Client: What is the most distinctive residue at this site?

Consultant: A tryptophan in a loop of the target, 4a-hydroxytetrahydrobiopterin dehydratase, near a helix and several strands.

Client: The target sequence is MLMNLAEISKRMQRLKGWALEQNSIEKIFEFSSFKRAINFVNQVADIAENKEHHPDMIISYRIVRLSLSTHSEKTVTEKDFEVAEEIDKISL

The starting antibody Fv is VH: QVQLVESGGVVVQPGGSLRLSCAASGFTILLSNVHWVRQAPGKGLEWVSLIRALAGRTHYSDSVKGRFTISRDNSKNSLYLQMNSLRTEDTALYYCAKPGGSGFGILGLGAWGQGTLVTVSS VL: QSVLTQPPSASGTPGQRVTISCSGSSANIGRLFLNWYQHLPGTAPKLLIYSIDKRPSGVPDRFSGSKSGTSASLAISGLQSEDEADYYCAAALNTFTLVFGGGTKLTVL

Backbone model:
């Protein structure tokens, strides 16, 4: 399941504003209201359950930070990118 | 074991140019978001620039945009800051820094070098 | 030029509790990811608090952070002489960029 650097680079280019840091990819989302932020979080939860791969989430009022990594591999894998790509499809 | 070591700070005249270096060890610079942060004498910390992991897209503060260029050399595991059209207000101790952990803080700069002093003076 | 405002100085006596504030516009202070840095003269800055109230490993629990409305605070309980330093808040402007507050010089009397 390990990805080489060329594969990681290619997948990062398909994402919308995610930051890679060593072993994880992260993005900060800002919403116009708390209820919109919670609705987004629920959609992320549906994706995570369907993919059986869950991000770490911090929710503060109308701001959500997501972090994805594959802890068992101590790096990012295909699963992280699959979840992030589905999250990017969510209509904000 | 993460270490960042800056070098290249010297006295330079206004209008001049200077390149700073930051040698990284204990991590792969290609896979990190690495920043320059500076502190002018008697002043606070000021964020200067960032180069993103992988594709290397760059970001700059308004105070340096158009004059400074951040770059890296992955084969040397090193970060650079090319500073052109230097002004007296660019006098500062320049640090390189990176996120300390992968968790919830990519802008939580947990690893810093000791800095290199740039003096812009006639 | 800083969009985050801190008092330029603070003081306390050993054993006391000191708070340092960080204020800004609602757009900046509403961000979850306020960090605090300690800067001792002659050393590199140190990340003290991340994500408003979380401590990195090795930071004593007498340092704590909080947020209320448009203001964030760093609290230092059980003040010690080695806490004499400059303290900076910082906020994420987006996923990739940040801004520092002007800094607070803490004097331990």
């Amino acid at each position: 399941m390990l990805m080489n650097l060329a594969e990681i680079s290619k997948r990062m280019q398909r994402l919308k504003g995610w930051a890679l840091e060593q072993n994880s990819i992260e993005k900060i989302f800002e919403f116009s209201s708390f209820k919109r932020a919670i609705n987004f979080v629920n959609q992320v939860a549906d994706i995570a359950e369907n993919k059986e791969h869950h991000p770490d989430m911090i929710i503060s009022y109308r701001i959500v930070r997501l972090s994805l990594s594959t802890h068992s591999e101590k790096t990012v894998t295909e699963k992280d990118f699959e979840v992030a790509e589905e999250i990017d499809k969510i209509s904000l | 074991q993460v270490q960042l070591v800056e070098s290249g700070g010297v006295v330079v005249q206004p209008g001049g140019s200077l390149r700073l270096s930051c040698a990284a060890s204990g991590f792969t610079i290609l896979l990190s978001n690495v920043h320059w942060v500076r502190q002018a004498p008697g002043k606070g910390l000021e964020w200067v620039s960032l180069i993103r992991a992988l594709a290397g897209r760059t970001h700059y503060s308004d105070s340096v945009k158009g004059r400074f260029t951040i770059s890296r050399d992955n084969s040397k595991n090193s970060l650079y800051l090319q500073m052109n059209s230097l002004r007296t207000e660019d006098t500062a101790l320049y640090y390189c820094a990176k996120p300390g952990g992968s968790g919830f803080g990519i802008l939580g700069l947990g690893a810093w070098g000791q800095g290199t002093l740039v003096t812009v003076s006639s | 030029q800083s969009v985050l405002t801190q008092p330029p100085s603070a003081s306390g006596t050993p054993g006391q509790r000191v708070t340092i504030s960080c204020s800004g516009s609602s757009a900046n202070i509403g961000r979850l990811f306020l960090n605090w840095y300690q800067h001792l003269p002659g050393t590199a800055p140190k990340l003290l608090i991340y994500s408003i109230d979380k401590r990195p490993s090795g930071v004593p629990d007498r340092f704590s952070g909080s947020k209320s409305g448009t203001s964030a605070s760093l609290a230092i309980s059980g003040l010690q002489s080695e806490d004499e330093a400059d303290y900076y808040c910082a906020a994420a402007l987006n996923t990739f960029t940040l801004v520092f507050g002007g800094g607070t010089k803490l004097t331990v009397l």

Consultant: Numbering runs sequentially along each chain. Every structure and binding effect here is a computed judgement of a modelled interface, never a measurement.

Client: Would heavy serine 32 to aspartate, heavy phenylalanine 104 to isoleucine and light threonine 95 to methionine together tighten or loosen the grip?

Consultant: Loosen it greatly, by prediction. Heavy Ser32 has no steady contact, but heavy Phe104 lies against target Asp56, Ile58 and Arg65, and light Thr95 hydrogen-bonds to target Ile28's backbone. The mutant has no reliable placement, and no single substitution can be blamed.

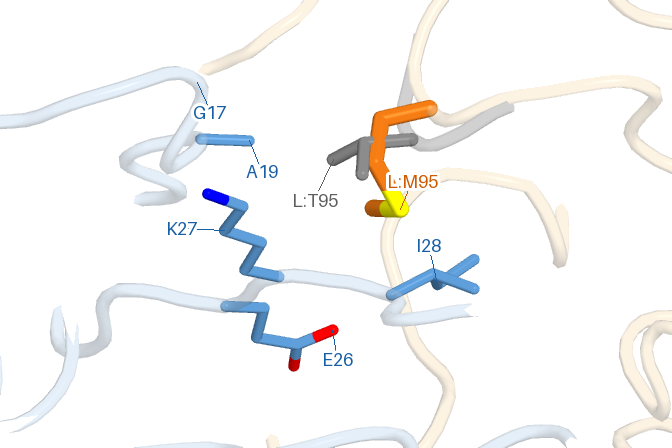
Light threonine 95 to methionine, overlaid on the earlier pose near target Ala19 and Ile28, with the old side chain gray, the new orange and the target blue. In every panel, a dashed line is a polar contact in that particular model; the text counts only contacts that most of the models share.

Client: Before I order heavy glycine 105 to arginine, does it hurt binding?

Consultant: Yes, predicted binding suffers badly. This CDR-H3 glycine grazes target Glu26 and Arg65, and the mutant fails to dock convincingly. A long, positive side chain may be crowded or repelled beside Arg65.

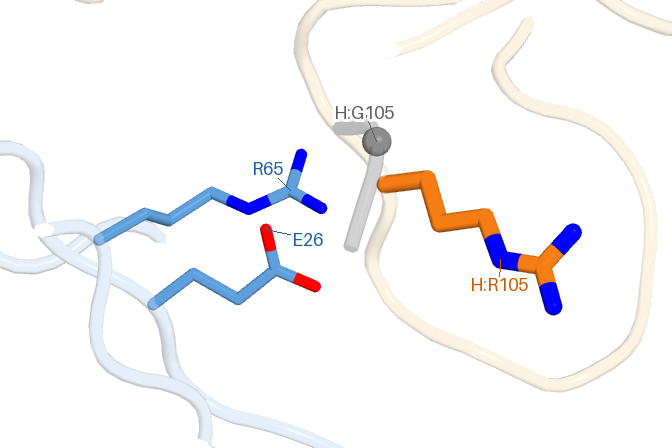
Heavy glycine 105 to arginine, overlaid on the earlier pose by target Glu26 and Arg65.

Client: How does heavy leucine 31 to serine change affinity?

Consultant: It probably lowers it sharply. In CDR-H1, leucine rests on Leu5 of the target helix. Serine leaves the pose uncertain, presumably being too small and polar to cover that hydrophobic spot.

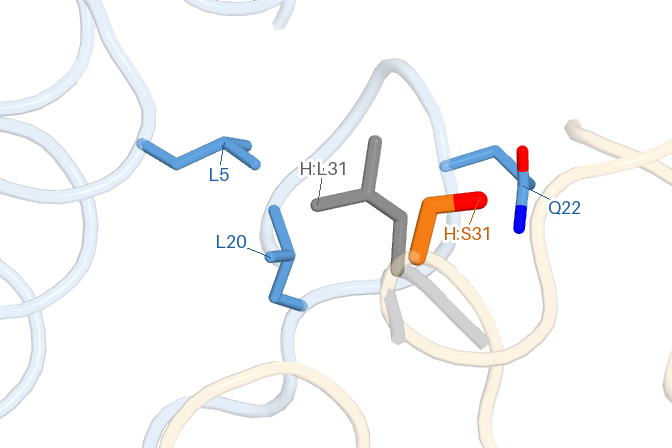
Heavy leucine 31 to serine, overlaid on the earlier pose near target Leu5.

Client: Is combining heavy serine 102 to leucine, light leucine 32 to valine and light phenylalanine 96 to asparagine a gain or a loss?

Consultant: A large predicted loss. Heavy Ser102 only brushes target Glu26, while light Leu32 meets target Ile58 and Ser60, and light Phe96 covers target Gly17, Trp18 and Ala19. No dependable complex emerges. Reduced hydrophobic cover could be responsible, though the effects are inseparable.

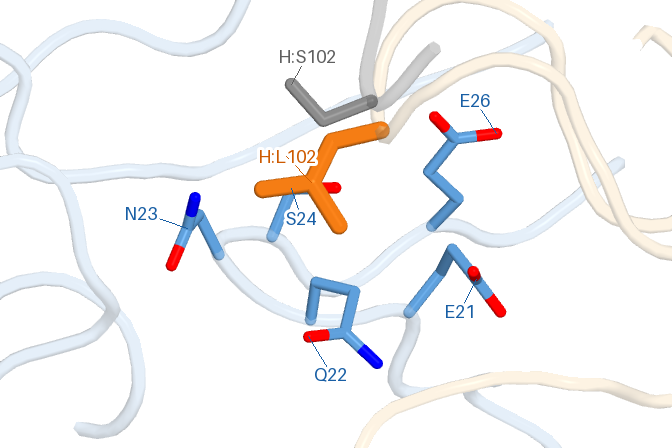
Heavy serine 102 to leucine, overlaid on the earlier pose near target Glu26.

Client: Would heavy phenylalanine 27 to leucine, heavy leucine 31 to tyrosine and light phenylalanine 33 to proline tighten the grip?

Consultant: They are expected to loosen it severely. Heavy Phe27 skims target Gln22, heavy Leu31 meets target Leu5, and light Phe33 spans target Ile28, Ile58 and Arg65. The mutant's position is unresolved; losing that broad light-chain ring is one possible cause.

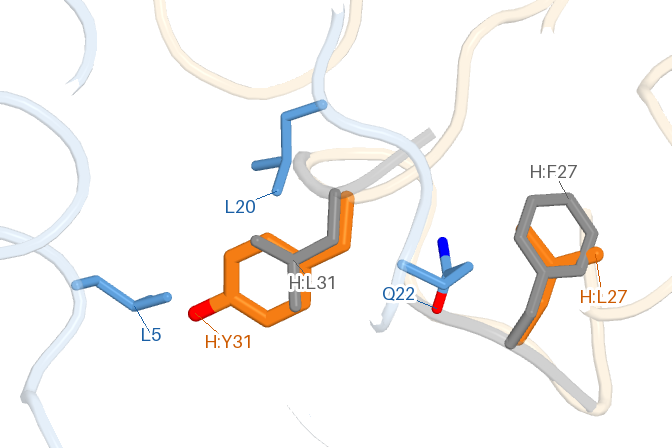
Heavy leucine 31 to tyrosine and phenylalanine 27 to leucine, overlaid on the earlier pose near target Leu5 and Gln22.

Client: Does it hurt to order heavy alanine 55 to isoleucine, proline 99 to arginine and glycine 108 to alanine together?

Consultant: No, it is predicted to help, and this mutant becomes the current lead. Heavy Pro99 simply leans on target Glu21, whereas arginine adds a salt bridge. Heavy Ile55 just reaches target Ser9, Met12 and Gln13, where alanine had no steady contact; heavy 108 has none either way. The charge pairing is a plausible contributor, but is not tested alone.

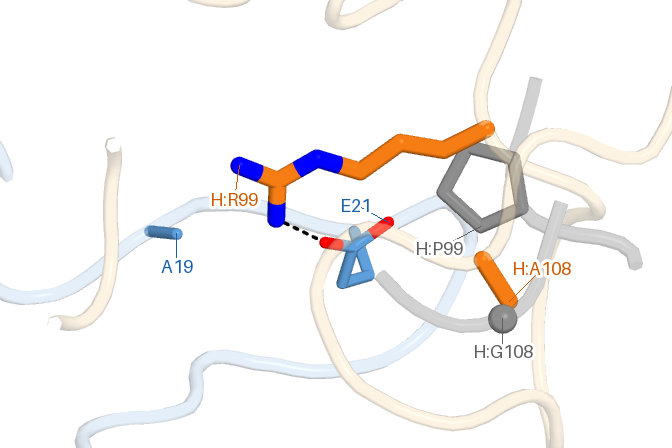
Heavy proline 99 to arginine and glycine 108 to alanine, with target Ala19 and Glu21.

Client: What does heavy arginine 52 to glutamate do to affinity?

Consultant: It raises predicted affinity greatly, making this the current lead. In CDR-H2, Arg52 hydrogen-bonds to target Trp18's backbone. Glutamate hardly reaches Trp18, but heavy Arg57 takes over the bond. Heavy Ile55 also settles onto target Met12, while heavy Ala53 leaves target Leu20. Perhaps removing a neighbouring positive charge lets Arg57 sit better.

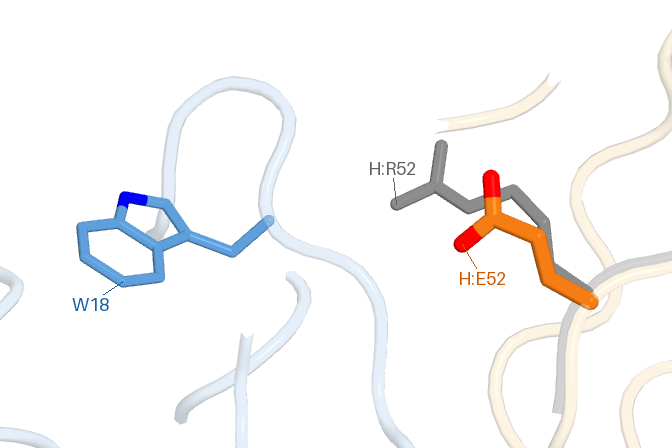
Heavy arginine 52 to glutamate beside target Trp18.

Client: Is heavy glycine 100 to tyrosine a gain or a loss?

Consultant: A loss, in the model. Glycine has no steady contact, and tyrosine merely brushes target Glu21. Heavy Ile106 leaves target Ile28, though light Phe33 picks it up and heavy Phe104 meets target Ile58. The ring may unsettle CDR-H3, but the contacts give no clear explanation.

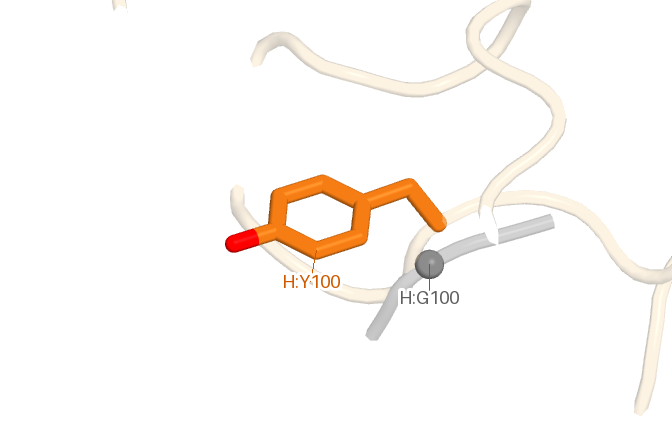
Heavy glycine 100 to tyrosine, with no target residue close enough to draw.

Client: Would light arginine 31 to proline, asparagine 94 to glutamine and threonine 95 to serine tighten or loosen the grip?

Consultant: Loosen it greatly, the predictions say. Light Arg31 forms a salt bridge with target Glu30 and lies along Ile63; proline does neither. Light 94 skims target Ile28 either way. Light Ser95 bonds to the target backbone at Gly17 and Ile28 but lacks threonine's contact with Ala19. Heavy Arg57 and light Phe96 both release target Trp18. Any of these losses could matter.

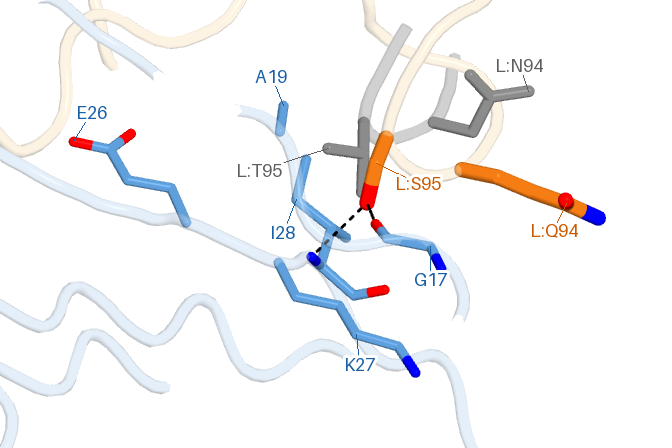
Light threonine 95 to serine and asparagine 94 to glutamine near target Gly17, Ala19 and Ile28.

Client: Before heavy isoleucine 106 to leucine goes on the order sheet, does it hurt?

Consultant: No, it is predicted to be essentially neutral, so the current lead stays. Isoleucine touches target Ile28 and Arg65. Leucine keeps Ile28, where light Phe33 joins it, suggesting that either hydrophobic shape serves.

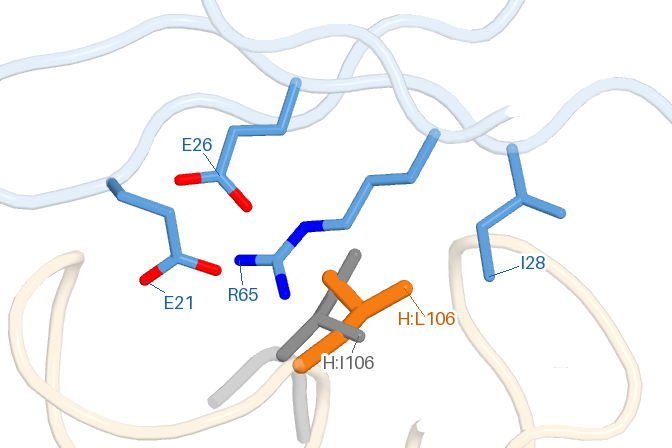
Heavy isoleucine 106 to leucine by target Ile28 and Arg65.

Client: How is affinity affected by heavy leucine 54 to valine, light arginine 31 to tyrosine and light phenylalanine 33 to tryptophan?

Consultant: It probably falls steeply. Heavy Val54 keeps target Ser9 and Leu20 but trades Ile8 for Leu5. Light Trp33 keeps target Arg65 but trades Ile58 for Ile28 and Ile63. Light Tyr31 has no steady contact, so the bridge to target Glu30 goes again, a suspect but unproven cause.

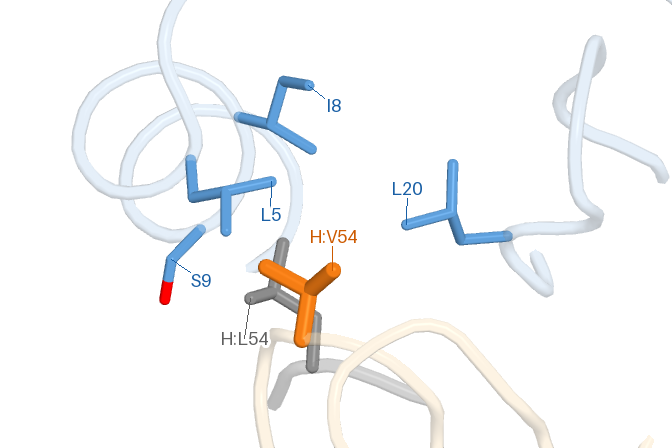
Heavy leucine 54 to valine among target Leu5, Ile8, Ser9 and Leu20.

Client: Is heavy leucine 31 to methionine a gain or a loss?

Consultant: A predicted wash, leaving the current lead in place. Methionine still rests on target Leu5, while light Phe33 shifts from target Ile58 to Ile28. Unlike serine, it apparently supplies enough hydrophobic reach.

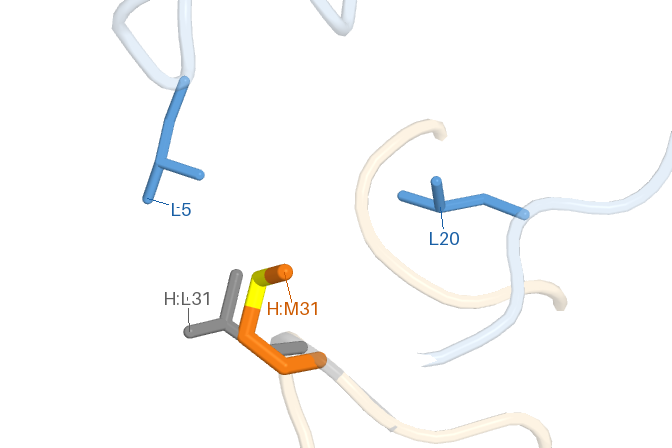
Heavy leucine 31 to methionine near target Leu5 and Leu20.

Client: Would heavy asparagine 33 to threonine tighten or loosen the grip?

Consultant: The modelled grip loosens greatly. Asparagine hydrogen-bonds to target Leu20's backbone, which the shorter threonine only grazes. Light Phe33 and Phe96 lose target Ile58 and Trp18 respectively, and a new salt bridge from heavy Arg99 to target Glu26 does not compensate. The backbone bond seems to anchor the interface.

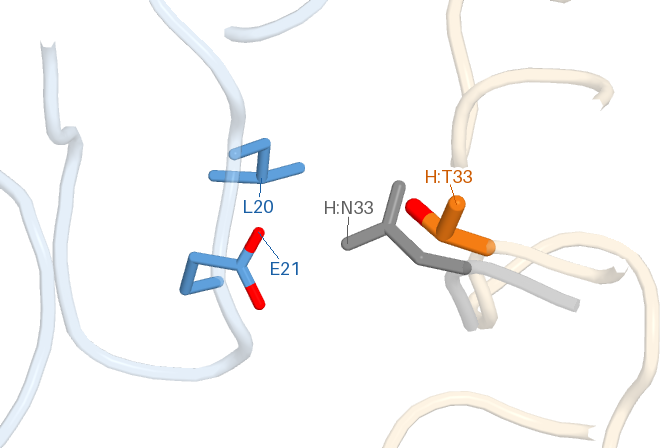
Heavy asparagine 33 to threonine by target Leu20 and Glu21.

Client: If I order heavy leucine 54 to asparagine, does binding suffer?

Consultant: Yes, severely, by prediction. Leucine nestles among target Ile8, Ser9 and Leu20, and with asparagine no credible pose appears. A polar amide likely suits this mostly hydrophobic patch poorly.

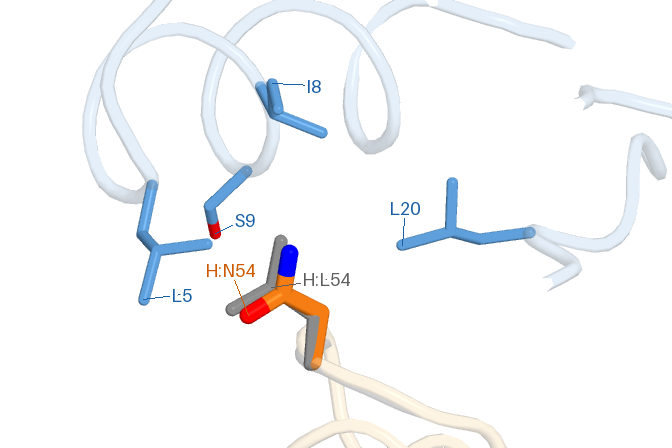
Heavy leucine 54 to asparagine, overlaid on the earlier pose near target Ile8, Ser9 and Leu20.

Client: How do heavy arginine 57 to methionine, light phenylalanine 33 to glycine and light phenylalanine 96 to tryptophan change affinity?

Consultant: Expected affinity drops sharply, and the mutant cannot be placed with confidence. Methionine cannot supply heavy Arg57's bond to target Trp18, glycine removes the ring against target Ile58 and Arg65, and tryptophan may crowd the target's Gly17 to Ala19 stretch. Their individual shares are unknown.

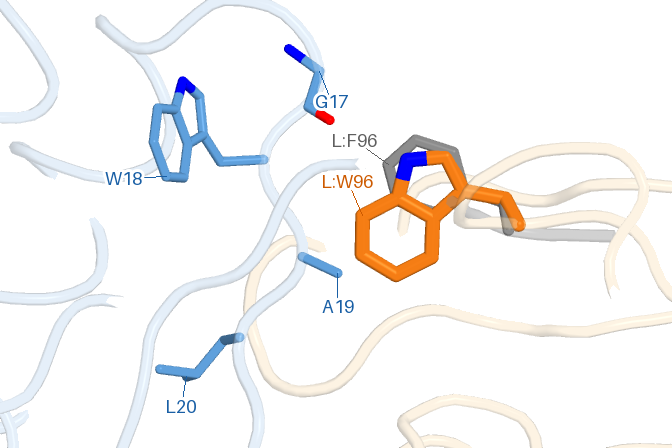
Light phenylalanine 96 to tryptophan, overlaid on the earlier pose by target Gly17, Trp18 and Ala19.

Client: Which design comes out best?

Consultant: The one carrying heavy Glu52, Ile55, Arg99 and Ala108. Its interface is confidently modelled, and its predicted binding far exceeds the start's. Its sequence is VH: QVQLVESGGVVVQPGGSLRLSCAASGFTILLSNVHWVRQAPGKGLEWVSLIEALIGRTHYSDSVKGRFTISRDNSKNSLYLQMNSLRTEDTALYYCAKRGGSGFGILALGAWGQGTLVTVSS VL: QSVLTQPPSASGTPGQRVTISCSGSSANIGRLFLNWYQHLPGTAPKLLIYSIDKRPSGVPDRFSGSKSGTSASLAISGLQSEDEADYYCAAALNTFTLVFGGGTKLTVL

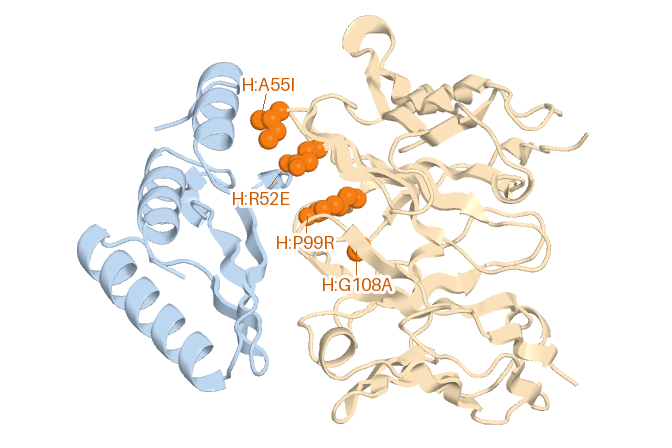
The final complex, with the target pale blue, the binder pale orange and the changed side chains as orange spheres.

Client: So what does this target want from a binder?

Consultant: The predictions favor hydrophobic side chains along its helix: leucine or methionine at heavy 31 for target Leu5, heavy Leu54 for target Ile8 and Leu20, and heavy Ile55 for target Met12. They favor hydrogen bonds to the target backbone, from heavy Asn33 to Leu20 and from heavy Arg57 to Trp18, with glutamate at heavy 52.

Isoleucine or leucine at heavy 106 covers target Ile28. On evidence only from combined substitutions, the predictions also favor arginines at heavy 99 and light 31 facing target Glu21 and Glu30, light Phe33 on the target strands, and light Thr95 and Phe96 around target Ala19. Avoid small polar residues at heavy 31 and 54, shortening heavy Asn33, and bulky replacements for heavy Gly100 or Gly105.